# Mutational analysis of a minibinder against the DNA polymerase V autoproteolytic subunit

The target was the autoproteolytic subunit of translesion error-prone DNA polymerase V.

Target sequence: MSKPEPTGDKRGKSAPPMAASGISAGFPSPADDYMEPGIDLNAELIRNPGSTFFGRVRGVSMKDAGIDEGDVLVIDRSLESRNGAVAVCFLDGEFTVKRISISPEGLFLLPANSDYHPIRITEENEFVVWGIVTYVIKKM

Starting binder sequence: GFNEELEFLTPEELLELFPGPFYILFNEDYWGYAYFEKDENGQYIMTIYIYDKDDEYIKHVRQEFRPQ

In silico complex, binder last:
């Protein structure tokens, strides 16, 4: 067994016990069965390594979506944007992380923090949905 | 401004930042325990152990990654 052993047993932060997790359930197998149909994790795991990117969060505008400063986002550029997705967007020269809101009232970038305001996107903005956030890696 | 900034990471930076295990939030119902490694062929691999919201182990996967 050459699996790395957990070293930061910081149970007060986010993780269940590593020794009790079933890590010892035998050898890991690539391409094992995906999650059950009620959860679309198969489509959100790293399916295409060339489309997967990682970014470290600088700021707190998405804290109520579980995204804290210093976290690392897993970003998939092969996924299409849709209403409600958390996305890395390029807006007027800067990257930002927001929830996409598409409605008859327009296109909005929504923070997940009451201290921040929605941003309405118009033709005056330089705007691109750069990639979809699929996972958050929590920094201890 | 009030917008977040995002700092993109290379595979080497990921390995340096996360030499040991780390956690992945999939959604409200699932989370993961994962680690990065570079195998004997120089390929970067993320291994993910997947748990439900009650911290019950579901399965694990291994996936190669080659970010810029």

Every structure described here, and every gain, loss or tie, was computed rather than measured.

## Y23K

Binder Y23, on the second strand, lay against target A15, P16, M18 and M140 and shared a backbone hydrogen bond with target K138. Replacing it with lysine was predicted to be harmless but offered no advantage, so the starting design remained the parent sequence. The binder shifted and lost the ring's packing, while the backbone bond survived and binder E37 gained a salt bridge to target K3. The backbone may have mattered more here than the side chain.

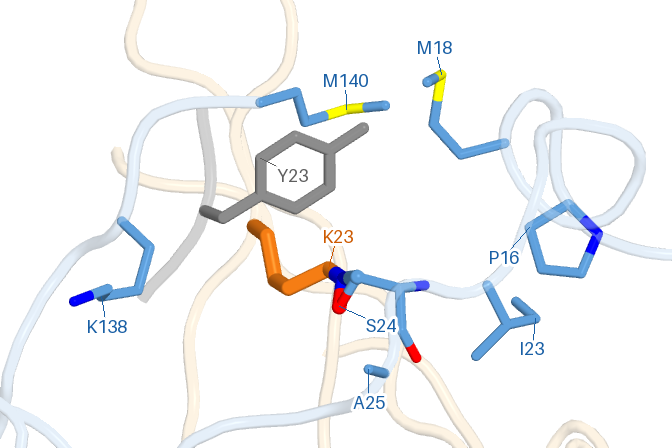
Y23K near target P16, M18, K138 and M140, with the old side chain gray, the new one orange and target residues blue. In every panel, a dashed line is a polar contact in that particular model; only those that persist from model to model count as bonds in the text.

## Y35V

On the third strand, binder Y35 rested on target P4. The valine mutant outperformed the parent sequence in silico and replaced it. V35 made no lasting target contact, but the binder moved: its L9 took over from F36 against target F54, and its Y33 reached target M140. The benefit was probably indirect, perhaps reflecting valine's preference for strands.

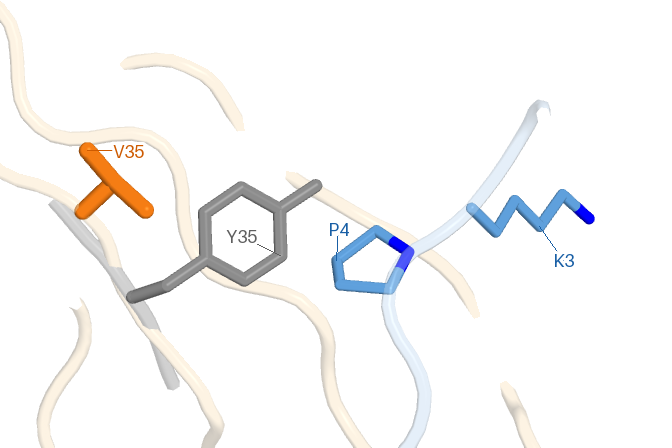
Y35V beside target K3 and P4.

## N3Y and E28V

Both mutations fell in binder loops. N3 touched target E94 and F95 and hydrogen-bonded to the F95 backbone, whereas E28 had no regular partner. The pair was predicted to impair binding severely and was discarded. The mutant could not be placed reliably on the target, leaving the cause unresolved, although tyrosine might have been too bulky to stand in for asparagine.

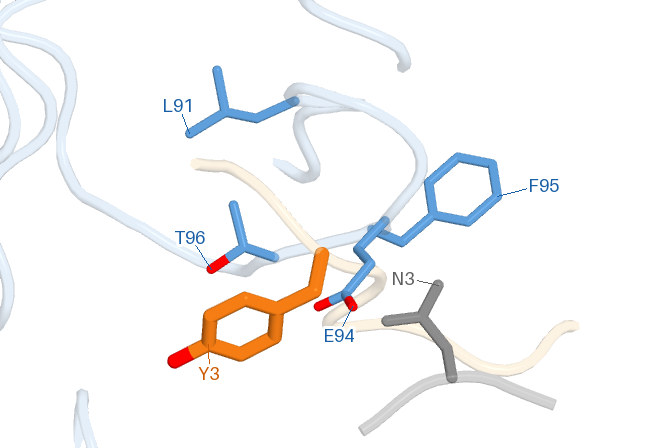
N3Y overlaid on the earlier pose, near target E94, F95 and T96.

## L14F and Q63Y

L14, in the binder's helix, contacted target F54. Binder Q63, on the fifth strand, hydrogen-bonded to target E44 and the backbone of L45 and I46. With aromatic residues at both positions, the mutant greatly underperformed in silico and was dropped. No dependable arrangement of the complex emerged. Crowding near target F54 and loss of the glutamine's hydrogen bonds were both plausible causes.

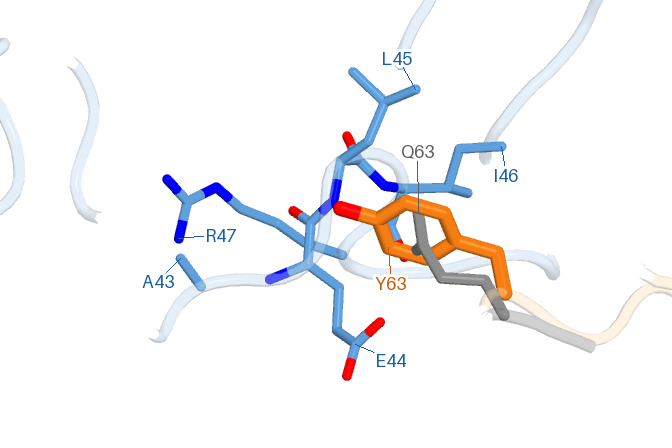
Q63Y superimposed on the earlier pose, with target E44, L45 and I46.

## Y23L and I48R

Binder Y23 now touched target M140 and kept its backbone bond to K138, while binder I48, on the fourth strand, met target L45. The two mutations were predicted to be harmful and were not kept. The mutant's position on the target was uncertain. Because position 23 had tolerated lysine, suspicion fell more on I48R, which put a charge at a hydrophobic contact.

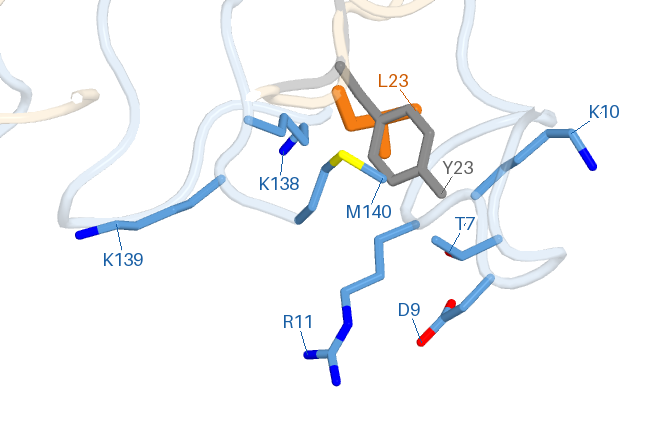
Y23L laid onto the earlier pose, near target K138, K139 and M140.

## F8R and Y30H

Binder F8, on the first strand, nestled against target F95 and W130, while binder Y30 had no persistent contact. This mutant fell far below the parent sequence in silico and was rejected. It yielded no trustworthy pose. Introducing a charge into an aromatic cluster was the likelier cause, though Y30H could have contributed.

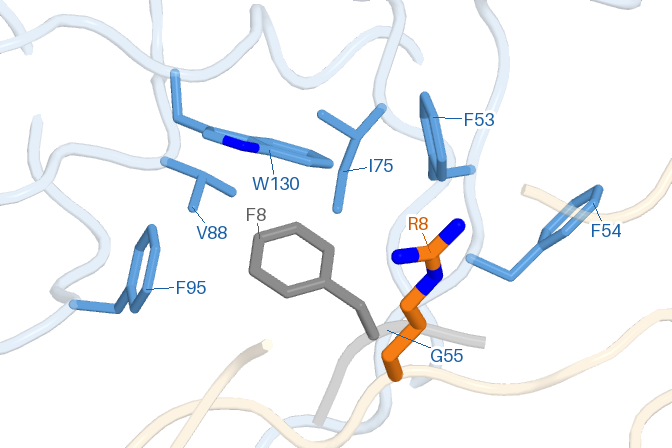
F8R among target V88, F95 and W130.

## F26I and E64A

The binder's loop residue F26 lay on target I39 and Y135, and its fifth-strand E64 had no fixed partner. Together, the mutations were predicted to improve binding, and both entered the parent sequence. In a shifted pose, I26 met target M35 and Y135, and binder L25 gained target F27 and G66. A64 only grazed the target. A smaller residue at 26 may have let the neighboring strand settle, but neither mutation was tested alone.

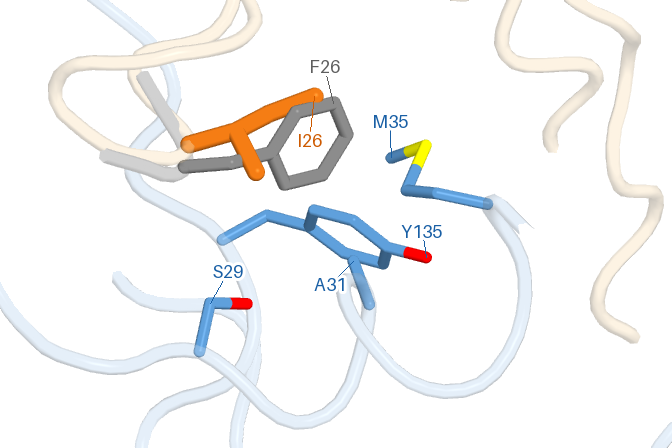
F26I near target M35 and Y135, with the old binder laid onto the new pose.

## E7Y and F65W

Binder E7 formed a backbone hydrogen bond with target R56 and a salt bridge with R58. Binder F65, on the fifth strand, covered target T52, F54 and V74. The mutant underperformed in silico and was set aside. As the binder shifted, Y7 kept the backbone bond but traded the salt bridge for a hydrogen bond, and W65 lost target V74. Either the missing charge or the larger ring could have been responsible.

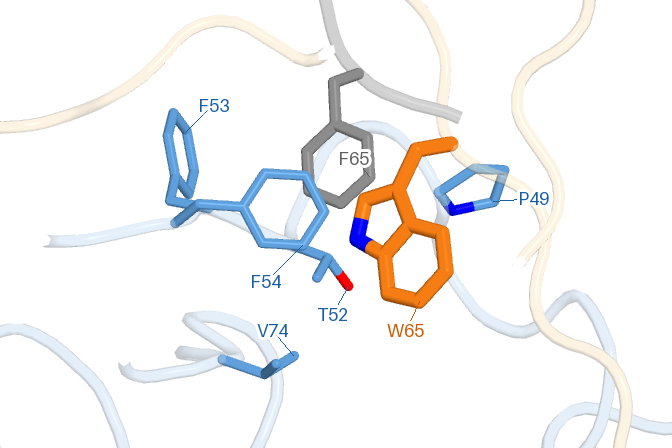
F65W with target T52, F54 and V74.

## F22A

On the second strand, binder F22 leaned on target I137. Trimming it to alanine was predicted to be helpful, and the mutation was carried forward. A22 scarcely reached I137, but binder F36 now contacted that residue, and binder I45 and M46 gained target I46 and V74, respectively. Removing the ring apparently made room for other parts of the sheet to pack.

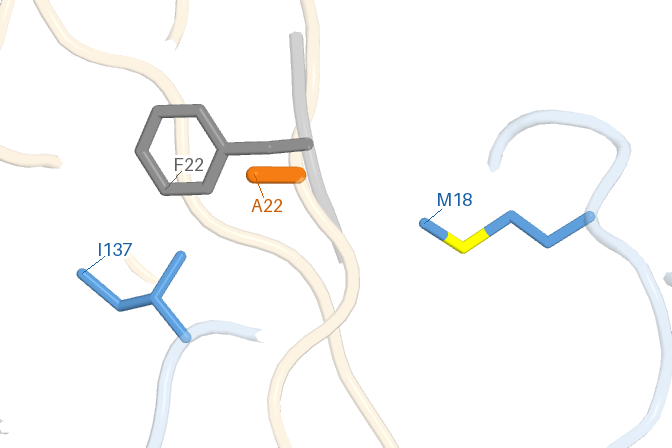
F22A beside target M18 and I137.

## I24W

Farther along that strand, binder I24 sat against target Y135 and I137. Tryptophan here was predicted to be very harmful, so isoleucine stayed. The binder moved, W24 contacted target A15 and P16 instead, and binder L25 lost target F27. The indole was probably too large for the space beside the target's strand.

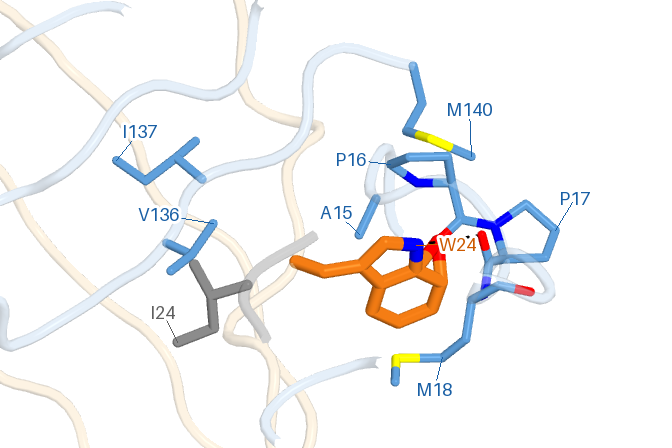
I24W with target A15, P16, V136 and I137.

## I24Y and I26V

Binder I24 again started against target Y135 and I137, while binder I26 by now only brushed target residues including F27, S29 and M35. The double mutant underperformed by a wide margin in silico and was abandoned. Y24 retained only I137, and binder L25 lost its packing against target F27, G66 and V136. As with tryptophan, bulk at 24 seemed to disturb its neighbor, although I26V may have shared the blame.

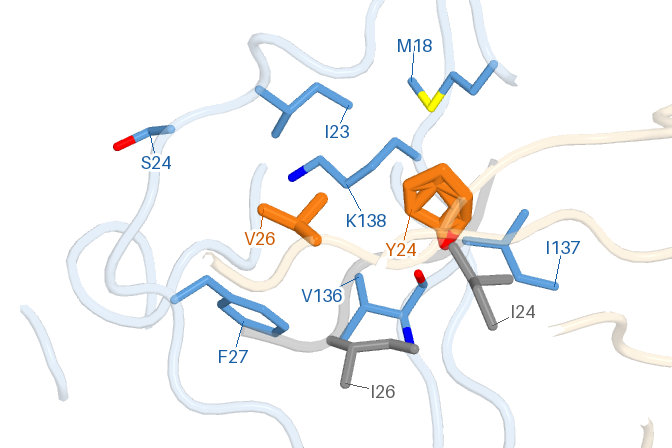
I24Y and I26V near target F27, V136 and I137.

## N3S and I24A

Binder N3 no longer held a consistent contact, and binder I24 still touched target Y135 and I137. Shrinking both was predicted to improve binding, making this mutant the parent sequence. S3 lay against target F95, A24 only skimmed V136 and I137, and binder I26 regained target Y135. The result fitted a preference for small residues at both sites, without separating their contributions.

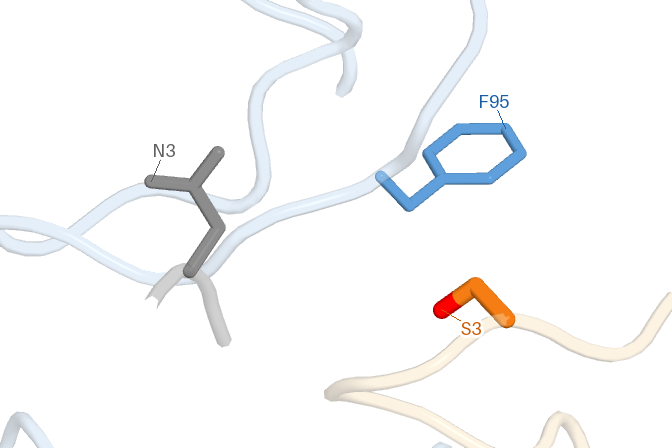
N3S beside target F95, with the old binder superimposed on the new pose.

## L25I and I58F

Binder L25 contacted target F27, G66 and V136 and paired with the V136 backbone. Binder I58, on the fifth strand, just reached target Y34. The mutations were predicted to be harmless, and the parent sequence was retained. I25 preserved the backbone bond while packing against target K138 instead, and F58 found no lasting partner. Strand pairing may have cushioned the change in side-chain shape.

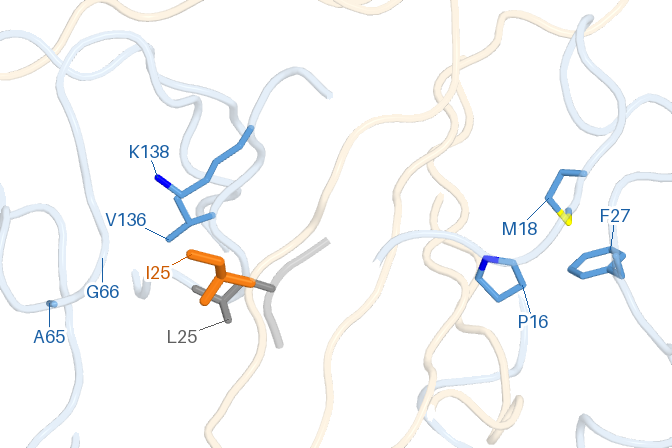
L25I among target F27, G66, V136 and K138.

## L6P and E28L

On the first strand, binder L6 fitted against target G55, L73 and V88, while binder E28 lightly touched the target around M18 and S24. The pair was predicted to impair binding and was not adopted. The pose changed, P6 exchanged target L73 for V97, and binder E5 lost its backbone bond to target R58. Proline probably distorted the strand pairing, though an effect of E28L could not be excluded.

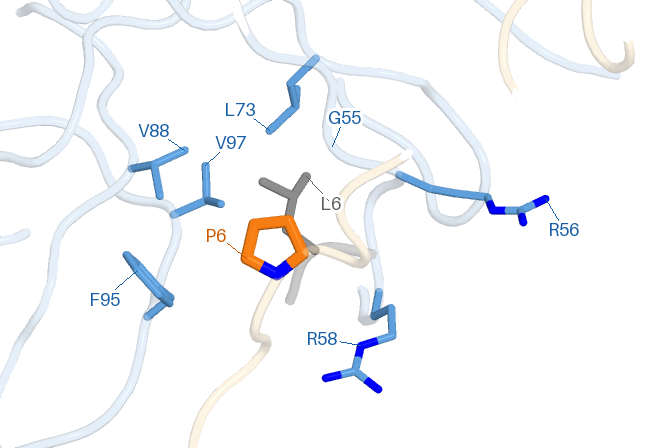
L6P with target G55, L73, V88 and V97.

## A64E and F65L

Binder A64 and F65 rested on target P49 and F54, respectively. The mutant roughly matched the parent sequence in silico and did not replace it. Despite a shift of the binder, each new residue kept its predecessor's partner. Leucine seemed to supply enough hydrophobic surface for target F54.

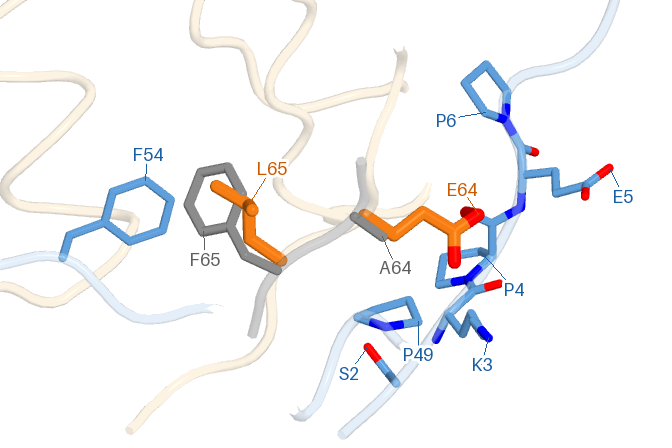
A64E and F65L near target P49 and F54, with the old binder overlaid on the new pose.

## F65L

Here binder F65, lying on target F54, became leucine with no accompanying mutation. The predicted effect was neutral, and phenylalanine stayed. L65 maintained the contact as the binder shifted, and binder R62 and A64 gained backbone bonds to target R47 while some packing elsewhere was lost. An aromatic ring thus appeared dispensable, and comparison with the preceding mutant suggested that A64E mattered little.

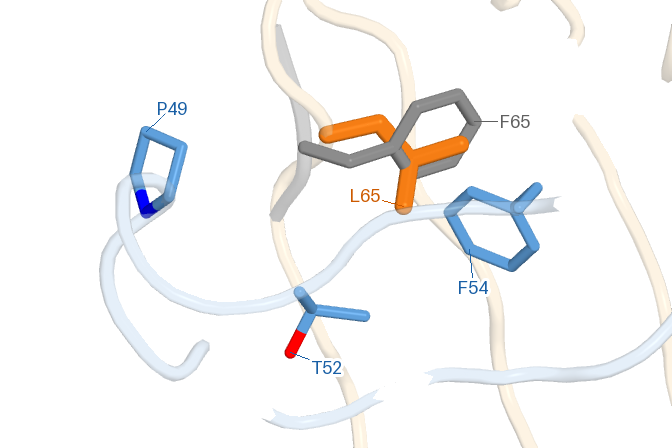
F65L beside target P49, T52 and F54.

## E56D and F65S

The binder's loop residue E56 had no stable contact, whereas its F65 still met target F54. This combination was predicted to be harmful and was discarded. In the altered pose, D56 remained unengaged, and S65 lost F54 and merely grazed target P49. Since leucine had sufficed, serine was probably too small and polar for this patch.

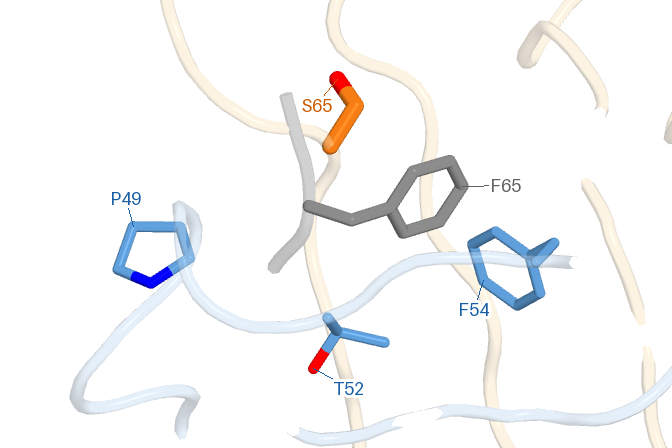
F65S with target P49, T52 and F54.

## Y33R and A64E

Binder Y33, on the third strand, touched target P6, and binder A64 touched target P49. In silico the mutant outperformed the parent sequence, and both mutations were kept. R33 lay along target K13, E64 stayed on P49, and binder L17 and F18 gained contacts with target K139. The earlier apparent neutrality of A64E pointed tentatively to Y33R, but a contact between two positive residues did not readily explain the gain.

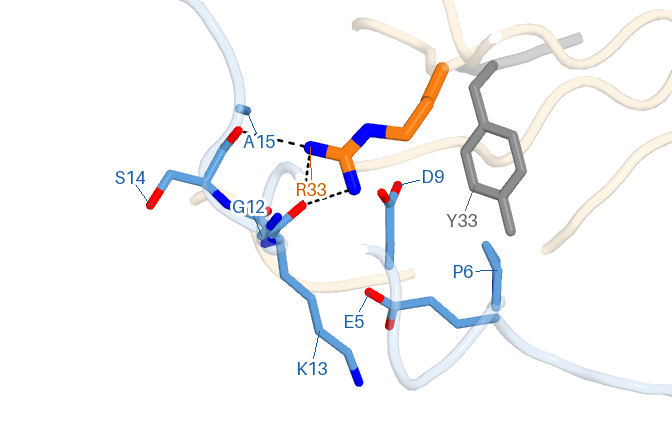
Y33R near target P6, D9 and K13.

## L17Q and A24F

In the binder's helix, L17 engaged target K139 through packing and a hydrogen bond from its own backbone. Binder A24 hardly touched target V136 and I137. The mutations were predicted to impair binding greatly and were rejected. Q17 lost K139, and although F24 reached target Y135, the binder shifted and its Y23 lost the backbone bond to target K138. A ring at 24 again seemed to disrupt the adjoining strand contacts, possibly compounded by L17Q.

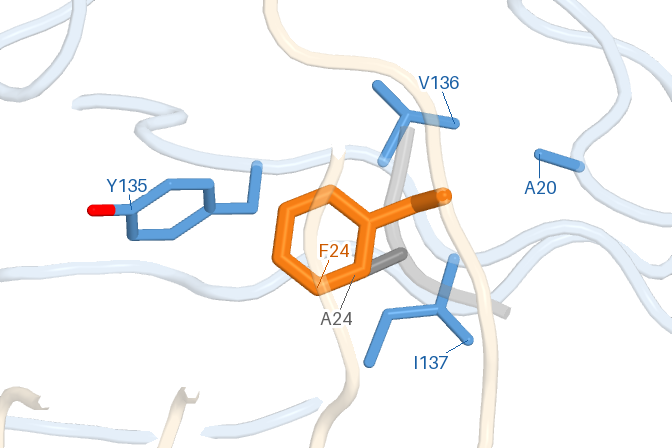
A24F beside target Y135, V136 and I137.

## The resulting design

The best design overall was the mutant that introduced Y33R and A64E, and it far outperformed the starting binder in silico. It carried N3S, F22A, I24A, F26I, Y33R and Y35V, with position 64 restored to glutamate. Its interface was predicted with confidence.

Final binder sequence: GFSEELEFLTPEELLELFPGPAYALINEDYWGRAVFEKDENGQYIMTIYIYDKDDEYIKHVRQEFRPQ

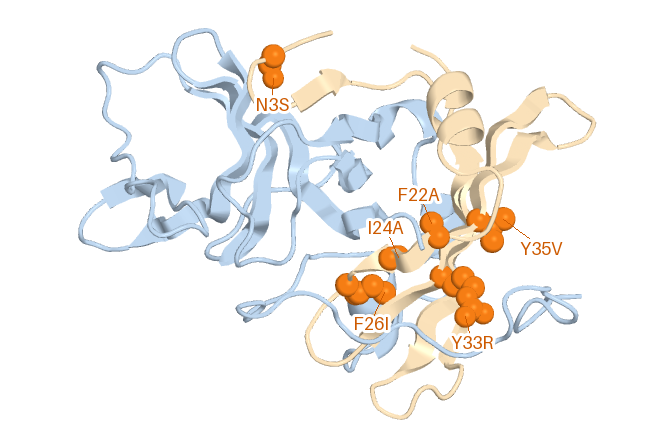
The final complex, with the target pale blue, the binder pale orange and side chains that differ from the start as orange spheres.

## What the target wanted from a binder

The predictions favored backbone pairing along two stretches of the target. Binder E5, E7 and L9 paired with target R58, R56 and F54, while binder Y23 and L25 paired with target K138 and V136. Hydrophobic side chains filled out the interface, with binder L6 on target L73 and V88, F8 on target F95 and W130, L14 and F65 on target F54, and I48 on target Y135. Leucine served about as well as phenylalanine at 65. Binder E7 offered a negative charge to target R58, and binder Q63 a hydrogen bond to target T52.

The predictions also favored modest size in and around the binder's sheet: alanine at 22, valine at 35 and, as parts of double mutants, alanine at 24 and isoleucine at 26. The clearest feature to avoid was an aromatic residue at 24, which accompanied a large predicted loss every time. Less certainly, because they came paired with other mutations, the predictions disfavored proline at 6, loss of the charge at 7, arginine at 8 or 48, aromatics at 3, 14 or 63, hydrophobic residues at 28, and serine or tryptophan at 65.